# Substitutions in a minibinder against a YkuD domain-containing protein

The target was a YkuD domain-containing protein from unclassified Cyanobacteriota, and the sequence shown may be a single domain of it.

Target sequence: MGMSYMLTFFMDLRPSNTLLEGRMILTKNGELIDIYRATSGSVGNQDRDDTDSKGRGAIPATMEVGLKNYWVETKAIPMPNKKGIEGNFYAIKPFTVSVGGVQRGDFGVHADANVPGSAGCIVLPPDGNGWKVFQERMRDISKEGVGRVPLQVVYW

Starting minibinder: DELEFLEELSENLTEEEKKYFLKAYKAIKEFIKLNKEDIKEYEFSKKTLKKIFEVVKEDPEYKKYLSPKIIDSIVDKALEILDVYN

A model of the two together, with the target as the first chain:
Amino acid sequence: MGMSYMLTFFMDLRPSNTLLEGRMILTKNGELIDIYRATSGSVGNQDRDDTDSKGRGAIPATMEVGLKNYWVETKAIPMPNKKGIEGNFYAIKPFTVSVGGVQRGDFGVHADANVPGSAGCIVLPPDGNGWKVFQERMRDISKEGVGRVPLQVVYW
Amino acid sequence: DELEFLEELSENLTEEEKKYFLKAYKAIKEFIKLNKEDIKEYEFSKKTLKKIFEVVKEDPEYKKYLSPKIIDSIVDKALEILDVYN
Repeated sequence: MGMSYMLTFFMDLRPSNTLLEGRMILTKNGELIDIYRATSGSVGNQDRDDTDSKGRGAIPATMEVGLKNYWVETKAIPMPNKKGIEGNFYAIKPFTVSVGGVQRGDFGVHADANVPGSAGCIVLPPDGNGWKVFQERMRDISKEGVGRVPLQVVYW
Repeated sequence: DELEFLEELSENLTEEEKKYFLKAYKAIKEFIKLNKEDIKEYEFSKKTLKKIFEVVKEDPEYKKYLSPKIIDSIVDKALEILDVYN
């Protein structure tokens, strides 16, 4: 229980014809460290009813899948040639979850590259400094010997 | 109790404001429920929790309808109902 990092992703899931945006926060021992702009899911597929829509909807809420938390791995997986990622990928565990009998998974945190939004990954916009700062934080946390950070997903 | 709180806090809100109030209440309550033990163990201050949810309010839809005072009241009630500090 020494150094305790936590990530929390918040978003208002609703019908929309534009890409919705939420916030992801990093805390350390209960103190707020960073705030990132972030989204999950693709345009038109970010309603609460879409979290069981494989390949389109937002990552399911933590409580929706019966978890206390997901985990974000702090060591990047470089995917420079993967369309839609084109850079570092921070895996989200467990690899697969079940929502309403539908299996979804292979989630991660990465930049929102050429295609707005994601198939379920939590993506940070390329503008501003958020993605750069997130990568610096994950690198620093990994160097402290912390291989994964709990992630909670809470929707409005 | 909870219903009375929701009615009293929302009684002077427009229908649109009530919509965002209820969504915020649900989300804050879920976050606190998921983190009850960590909040106790690391002694998250009420100030830090309120700050977290004020930052989430930066969403243009929520910023328009929810005051910091409303967010503060929601956090306090969720902590009370979930018996976090007992």

All structures and changes in binding described here were predicted by computation, and none was checked by experiment.

Trial 1. E61→P, in helix 4 of the binder, was predicted to strengthen binding greatly. The glutamate had only grazed target R14, and the proline did the same, so the direct contacts did not explain the gain. Elsewhere, binder E30 came to rest against target V154 and binder L34 formed a backbone hydrogen bond with target K68. Binder Y42 left target S4, and binder K23 drew near the similarly charged target R48. Proline restricts the backbone and often suits the start of a helix, so it may have steadied this part of the binder. The variant became the parent.

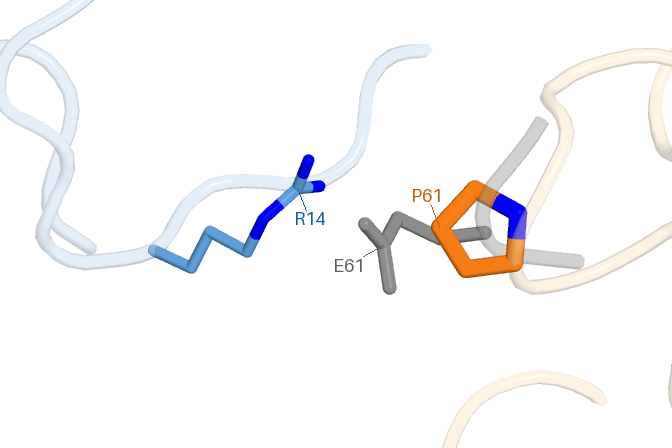
E61→P beside target R14, with the old side chain in gray, the new one in orange and target residues in blue. Each close-up shows one of several predicted models, with close polar atoms joined by dashes; only those that persist from model to model count as bonds in the text.

Trial 2. I52→N, in helix 3, scored far below the parent. The isoleucine had lain against F10 and I25, two hydrophobic residues on the target's strands. Asparagine kept only the contact with I25, and binder F31 also lost touch with target F10. A polar amide is costly to bury without hydrogen-bond partners, which suggested that this patch needed a nonpolar side chain.

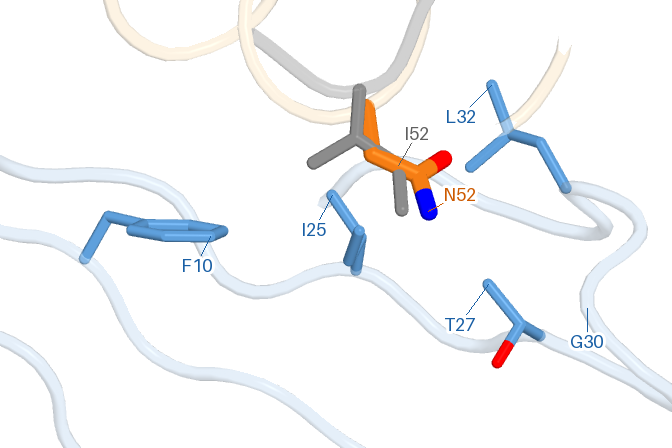
I52→N with target F10, I25, T27, G30 and L32.

Trial 3. The neighboring substitution F53→Y was strongly disfavored by the calculation. Phenylalanine had touched target F10, whereas tyrosine made no lasting contact with the target. The two differ only by a hydroxyl group, so the likely inference was that this spot had no room or no polar partner for it.

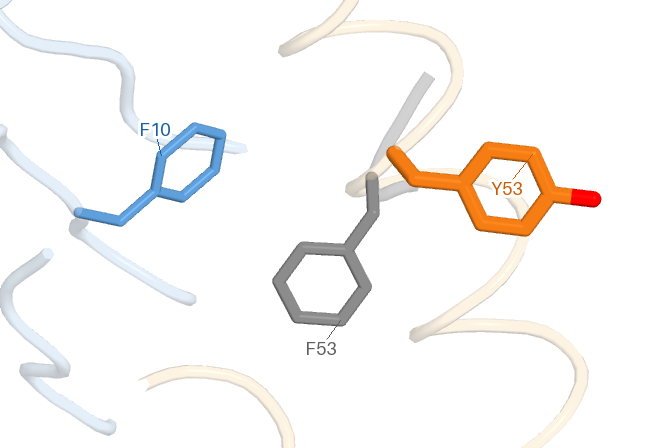
F53→Y with target F10.

Trial 4. N35→E, in helix 2, was predicted to be very damaging. The asparagine had formed a hydrogen bond with target Q152. With glutamate, the binder could not be placed reliably on the target, so no new contacts could be read. A longer, negatively charged side chain may have been hard to accommodate where a short, neutral one had sat.

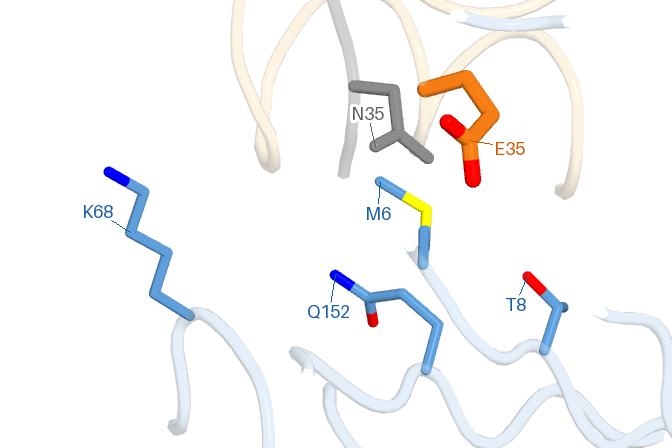
N35→E with target M6, T8, K68 and Q152.

Trial 5. With A27→L, also in helix 2, the design was expected to be a much weaker binder. The alanine's methyl group had rested on W156, the target's last residue, and the leucine variant gave no dependable model of the complex. Leucine is hydrophobic and forms helices readily, so its size was the more probable problem. The helix seemed to pass too close to the tryptophan to admit a larger group.

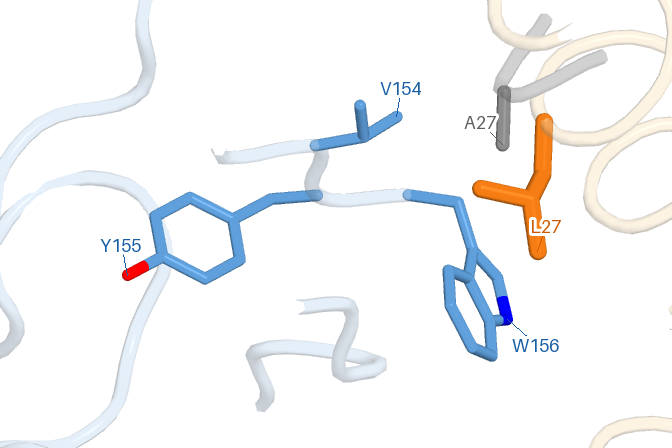
A27→L with target V154, Y155 and W156.

Trial 6. K23→L, a turn earlier in the same helix, was predicted to weaken binding sharply. The lysine had made a salt bridge with target D12 and lain along target W156, though it also sat near the positive charge of target R48. Leucine touched both W156 and R48 and removed that repulsion, but could not form the salt bridge. Farther along, binder E30 left target V154, and binder L34 lost its backbone hydrogen bond with target K68. Pairing with D12 appeared to be worth more than relief from the nearby positive charge.

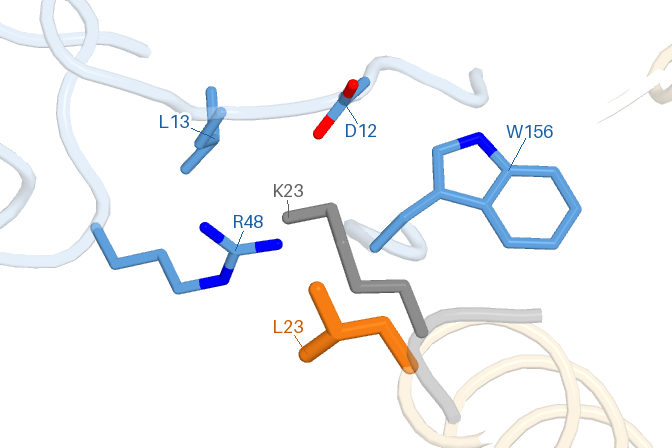
K23→L with target D12, L13, R48 and W156.

Trial 7. F44→W, in the loop between binder helices 2 and 3, was predicted to be tolerated, with no clear gain. The phenylalanine had no consistent target contact in the parent, while the larger tryptophan reached target M6 and G30. There seemed to be room for a bigger ring here, but extra contact alone did not make a better design, and the substitution was not kept.

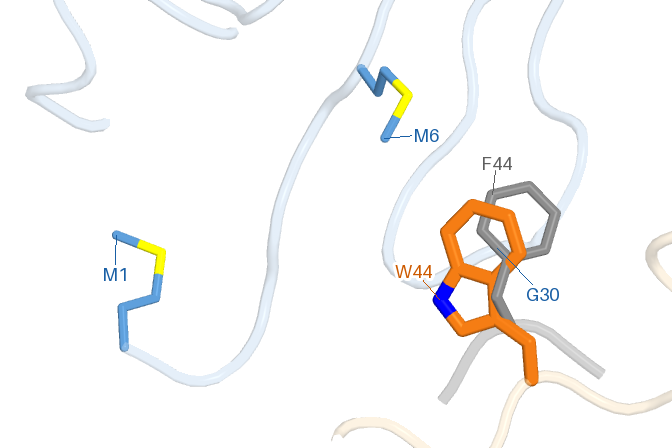
F44→W with target M1, M6 and G30.

Trial 8. The calculation heavily disfavored L34→Y, in helix 2. The leucine had nestled among target T62, M63 and Q152, and it shared a backbone hydrogen bond with target K68. The position of the tyrosine variant on the target was too uncertain to interpret. A site bounded by a helix, a loop and a strand of the target plausibly fitted a branched aliphatic group better than a long, rigid ring.

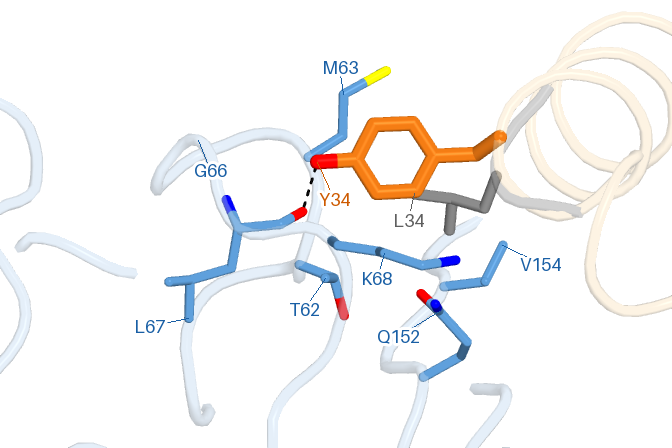
L34→Y with target T62, M63, K68, Q152 and V154 among the surrounding residues.

Trial 9. E43→G, in the loop after helix 2, scored about level with the parent. The glutamate had made no stable contact, and the glycine only brushed target N29 and G30. Binder F31 and F44 both gained contact with target M6, without a net predicted benefit. Glycine removes a charge but also loosens the backbone, and the two effects may have offset each other. The parent was retained.

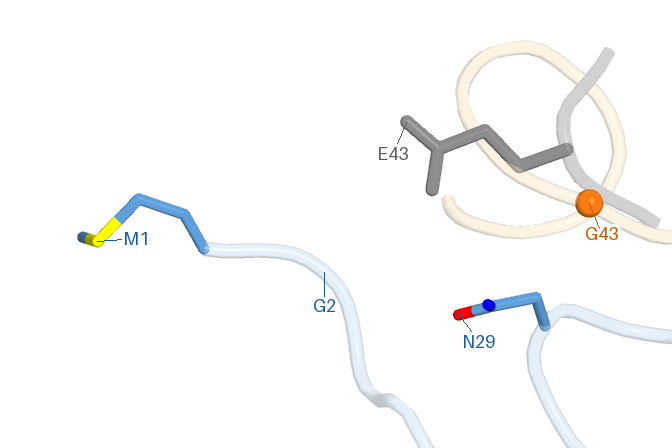
E43→G with target M1, G2 and N29.

Trial 10. D38→M, in helix 2, was expected to give a far weaker binder. The aspartate had formed a salt bridge with target K68. Methionine instead settled against target M6 and Q152, and the binder shifted on the target. Binder Y42 and F44 picked up target M6, while at the other end of the helix binder A24 left target W156 and binder E30 left target V154. The new hydrophobic contacts may have pulled the helix out of its better position, so the loss could not be assigned to the salt bridge alone.

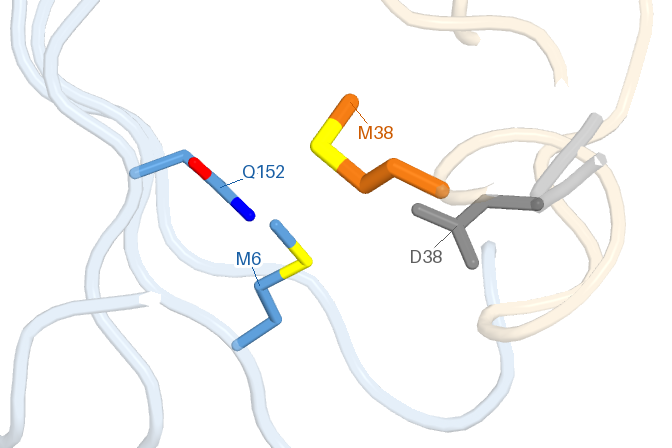
D38→M with target M6 and Q152, the old binder superimposed on the new pose.

Trial 11. N35→T left predicted binding essentially unchanged. Threonine gave up the hydrogen bond with target Q152 and leaned on target M6 instead. Binder F31 also reached M6, and binder Y42 met target S4 and N29, while the links from binder L34 and D38 to target K68 were lost. These polar bonds could apparently be traded for other contacts. Together with trial 4, this suggested that a small, uncharged side chain mattered more at position 35 than the hydrogen bond itself. The parent stayed as it was.

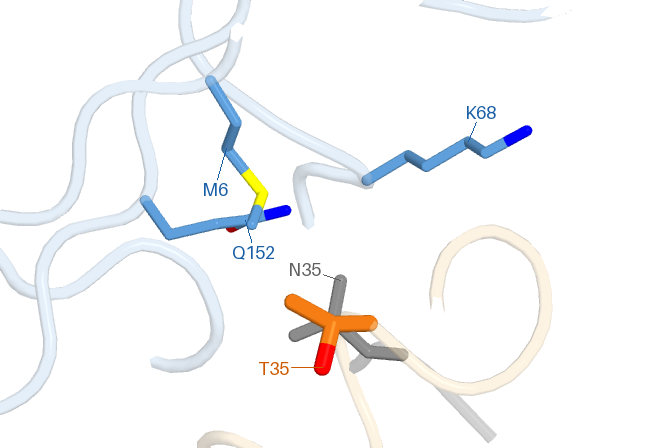
N35→T with target M6, K68 and Q152.

Trial 12. E43→Q was predicted to be advantageous. Where the loop glutamate had no firm contact, glutamine lightly touched target N29 and G30, and binder F31 and F44 gained target M6. Binder D59 lost a salt bridge with target R23 and came near the negative charge of target D12. Glycine had gained the same contacts with N29, G30 and M6 without improving the design, so those did not account for the result. One possibility was that glutamine removed the charge without making the loop more flexible. This variant, carrying both P61 and Q43, became the parent.

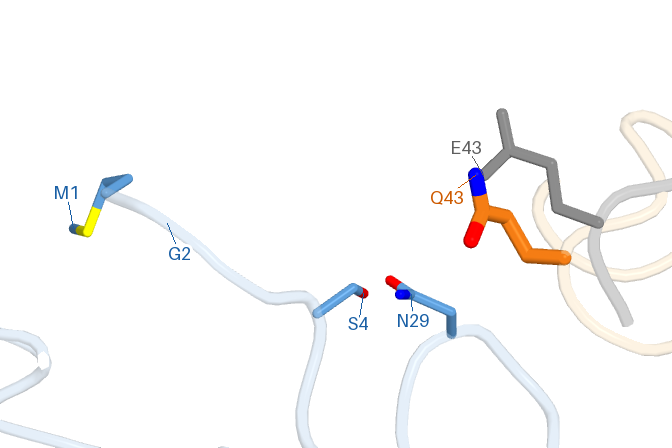
E43→Q with target M1, G2, S4 and N29.

Trial 13. Y42→Q, next door in the same loop, scored on a par with the new parent. Neither the tyrosine nor the glutamine held a persistent contact with the target. The aromatic ring therefore seemed dispensable, but replacing it offered no advantage, and Y42 was kept.

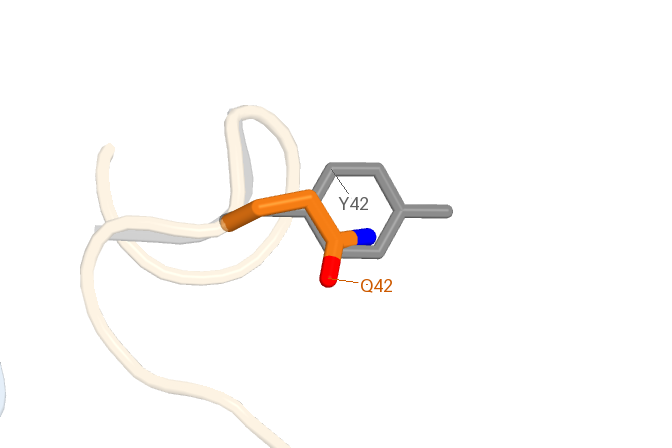
Y42→Q, with no target residue near enough to be drawn.

Trial 14. A27→E scored far below the parent. As with leucine, replacing the alanine that sat on target W156 left the binding arrangement unresolved. Glutamate is both larger and charged, and its failure was consistent with a tight space against the tryptophan ring.

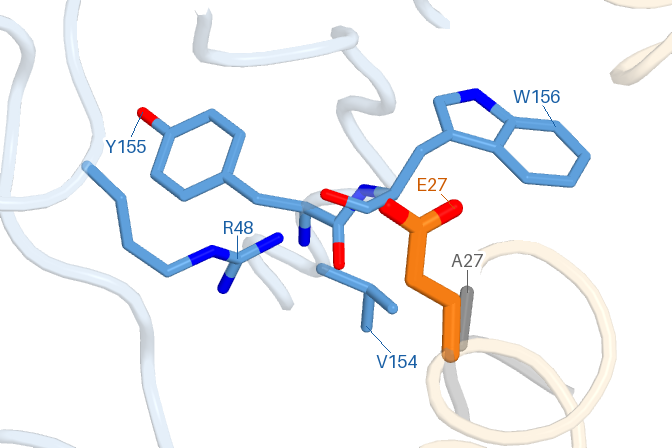
A27→E with target R48, V154, Y155 and W156, the variant superimposed on the earlier design's pose.

Trial 15. F31→H, in the middle of helix 2, was predicted to weaken binding substantially. The phenylalanine had spanned target M6, T8, F10 and V154, bridging neighboring strands. Histidine retained only F10. Other parts of the helix also let go, with binder A24, E30 and K33 losing target W156, V154 and M63, respectively. The smaller, more polar ring probably covered this largely hydrophobic surface too poorly to hold the helix in place.

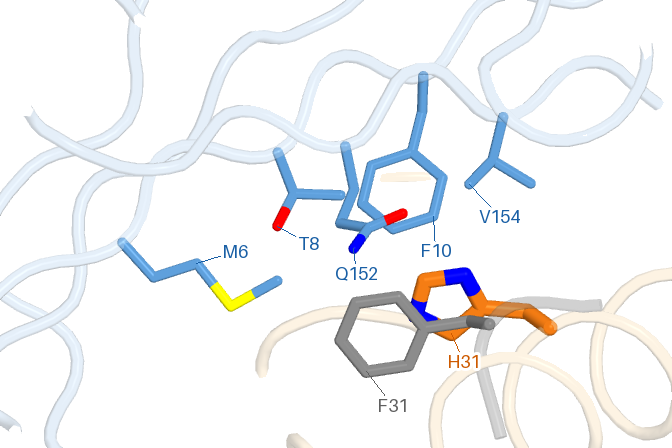
F31→H with target M6, T8, F10, Q152 and V154.

Trial 16. V56→F, in helix 3, was judged highly damaging by the calculation. The valine had fitted among target F10, R23 and W156. Phenylalanine touched only W156, and the binder moved. Binder V55 came up against target R23 and W156, while binder A24, E30 and F31 lost target W156, V154 and M6, respectively. The ring was probably too bulky for the space, displacing the binder enough to disturb the other helix.

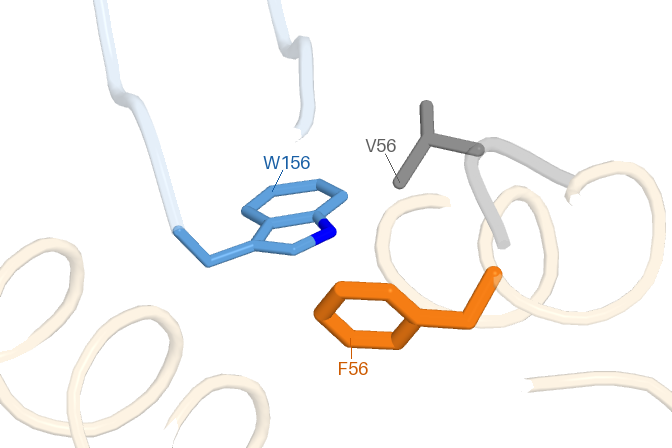
V56→F with target W156, the old binder superimposed on the new pose.

Trial 17. F31→M was also expected to bind much more weakly than the parent. Methionine kept target F10 and V154 and reached W156, but gave up M6 and T8. Binder A24 lost target W156 and binder L34 lost target T62 and K68, and new contacts from binder E41 and Y42 near the target's N-terminus did not compensate. Since neither a polar ring nor a flexible hydrophobic chain could stand in for it, phenylalanine seemed to supply both the shape and the nonpolar surface needed here.

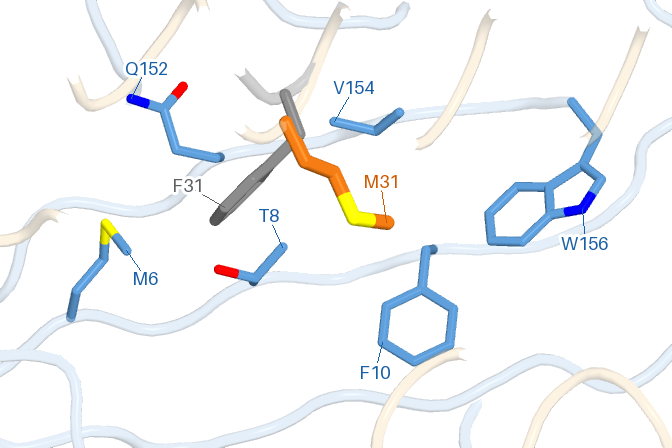
F31→M with target M6, T8, F10, Q152, V154 and W156.

Trial 18. A27→K was strongly disfavored in the prediction. The alanine's contact with target W156 again gave way to a complex that could not be modelled with confidence. Hydrophobic, negative and positive replacements had all fared alike, which pointed to size as their shared defect.

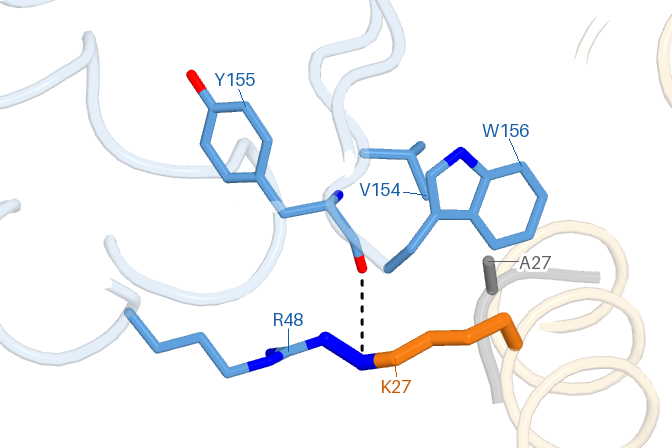
A27→K with target R48, V154, Y155 and W156.

The best design overall was the variant from trial 12, which combined E61→P and E43→Q. It had a confidently modelled interface and was predicted to bind far more strongly than the starting minibinder.

Final minibinder: DELEFLEELSENLTEEEKKYFLKAYKAIKEFIKLNKEDIKEYQFSKKTLKKIFEVVKEDPPYKKYLSPKIIDSIVDKALEILDVYN

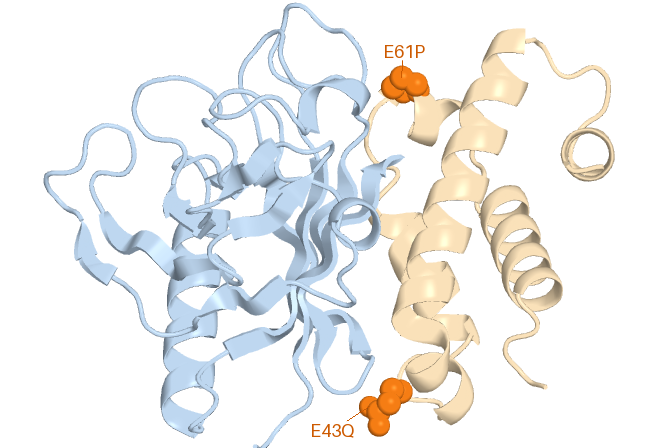
The final complex, with the target in pale blue, the binder in pale orange and the side chains changed by E61→P and E43→Q as orange spheres.

The predictions favored a binder that laid helices 2 and 3 closely over the target's hydrophobic strand surface. On helix 2, they favored a very small residue, alanine, at position 27 against target W156, phenylalanine at 31 across target M6, T8, F10 and V154, and leucine at 34 beside target T62, M63 and Q152. On helix 3, they favored nonpolar side chains of matching size around target F10: isoleucine at 52, phenylalanine at 53 and valine at 56. Around this core, they preferred lysine at binder position 23, paired with target D12, a small neutral residue at 35, and aspartate over methionine at 38, near target K68.

The changes to avoid were added bulk at binder positions 27, 34 and 56, added polarity at 31, 52 and 53, a flexible chain in place of the ring at 31, and glutamate at 35. Binder loop positions 42 to 44 were more forgiving. Both predicted gains came from the margins of the interface, where proline at 61 and glutamine at 43 replaced glutamates that had made little or no contact with the target.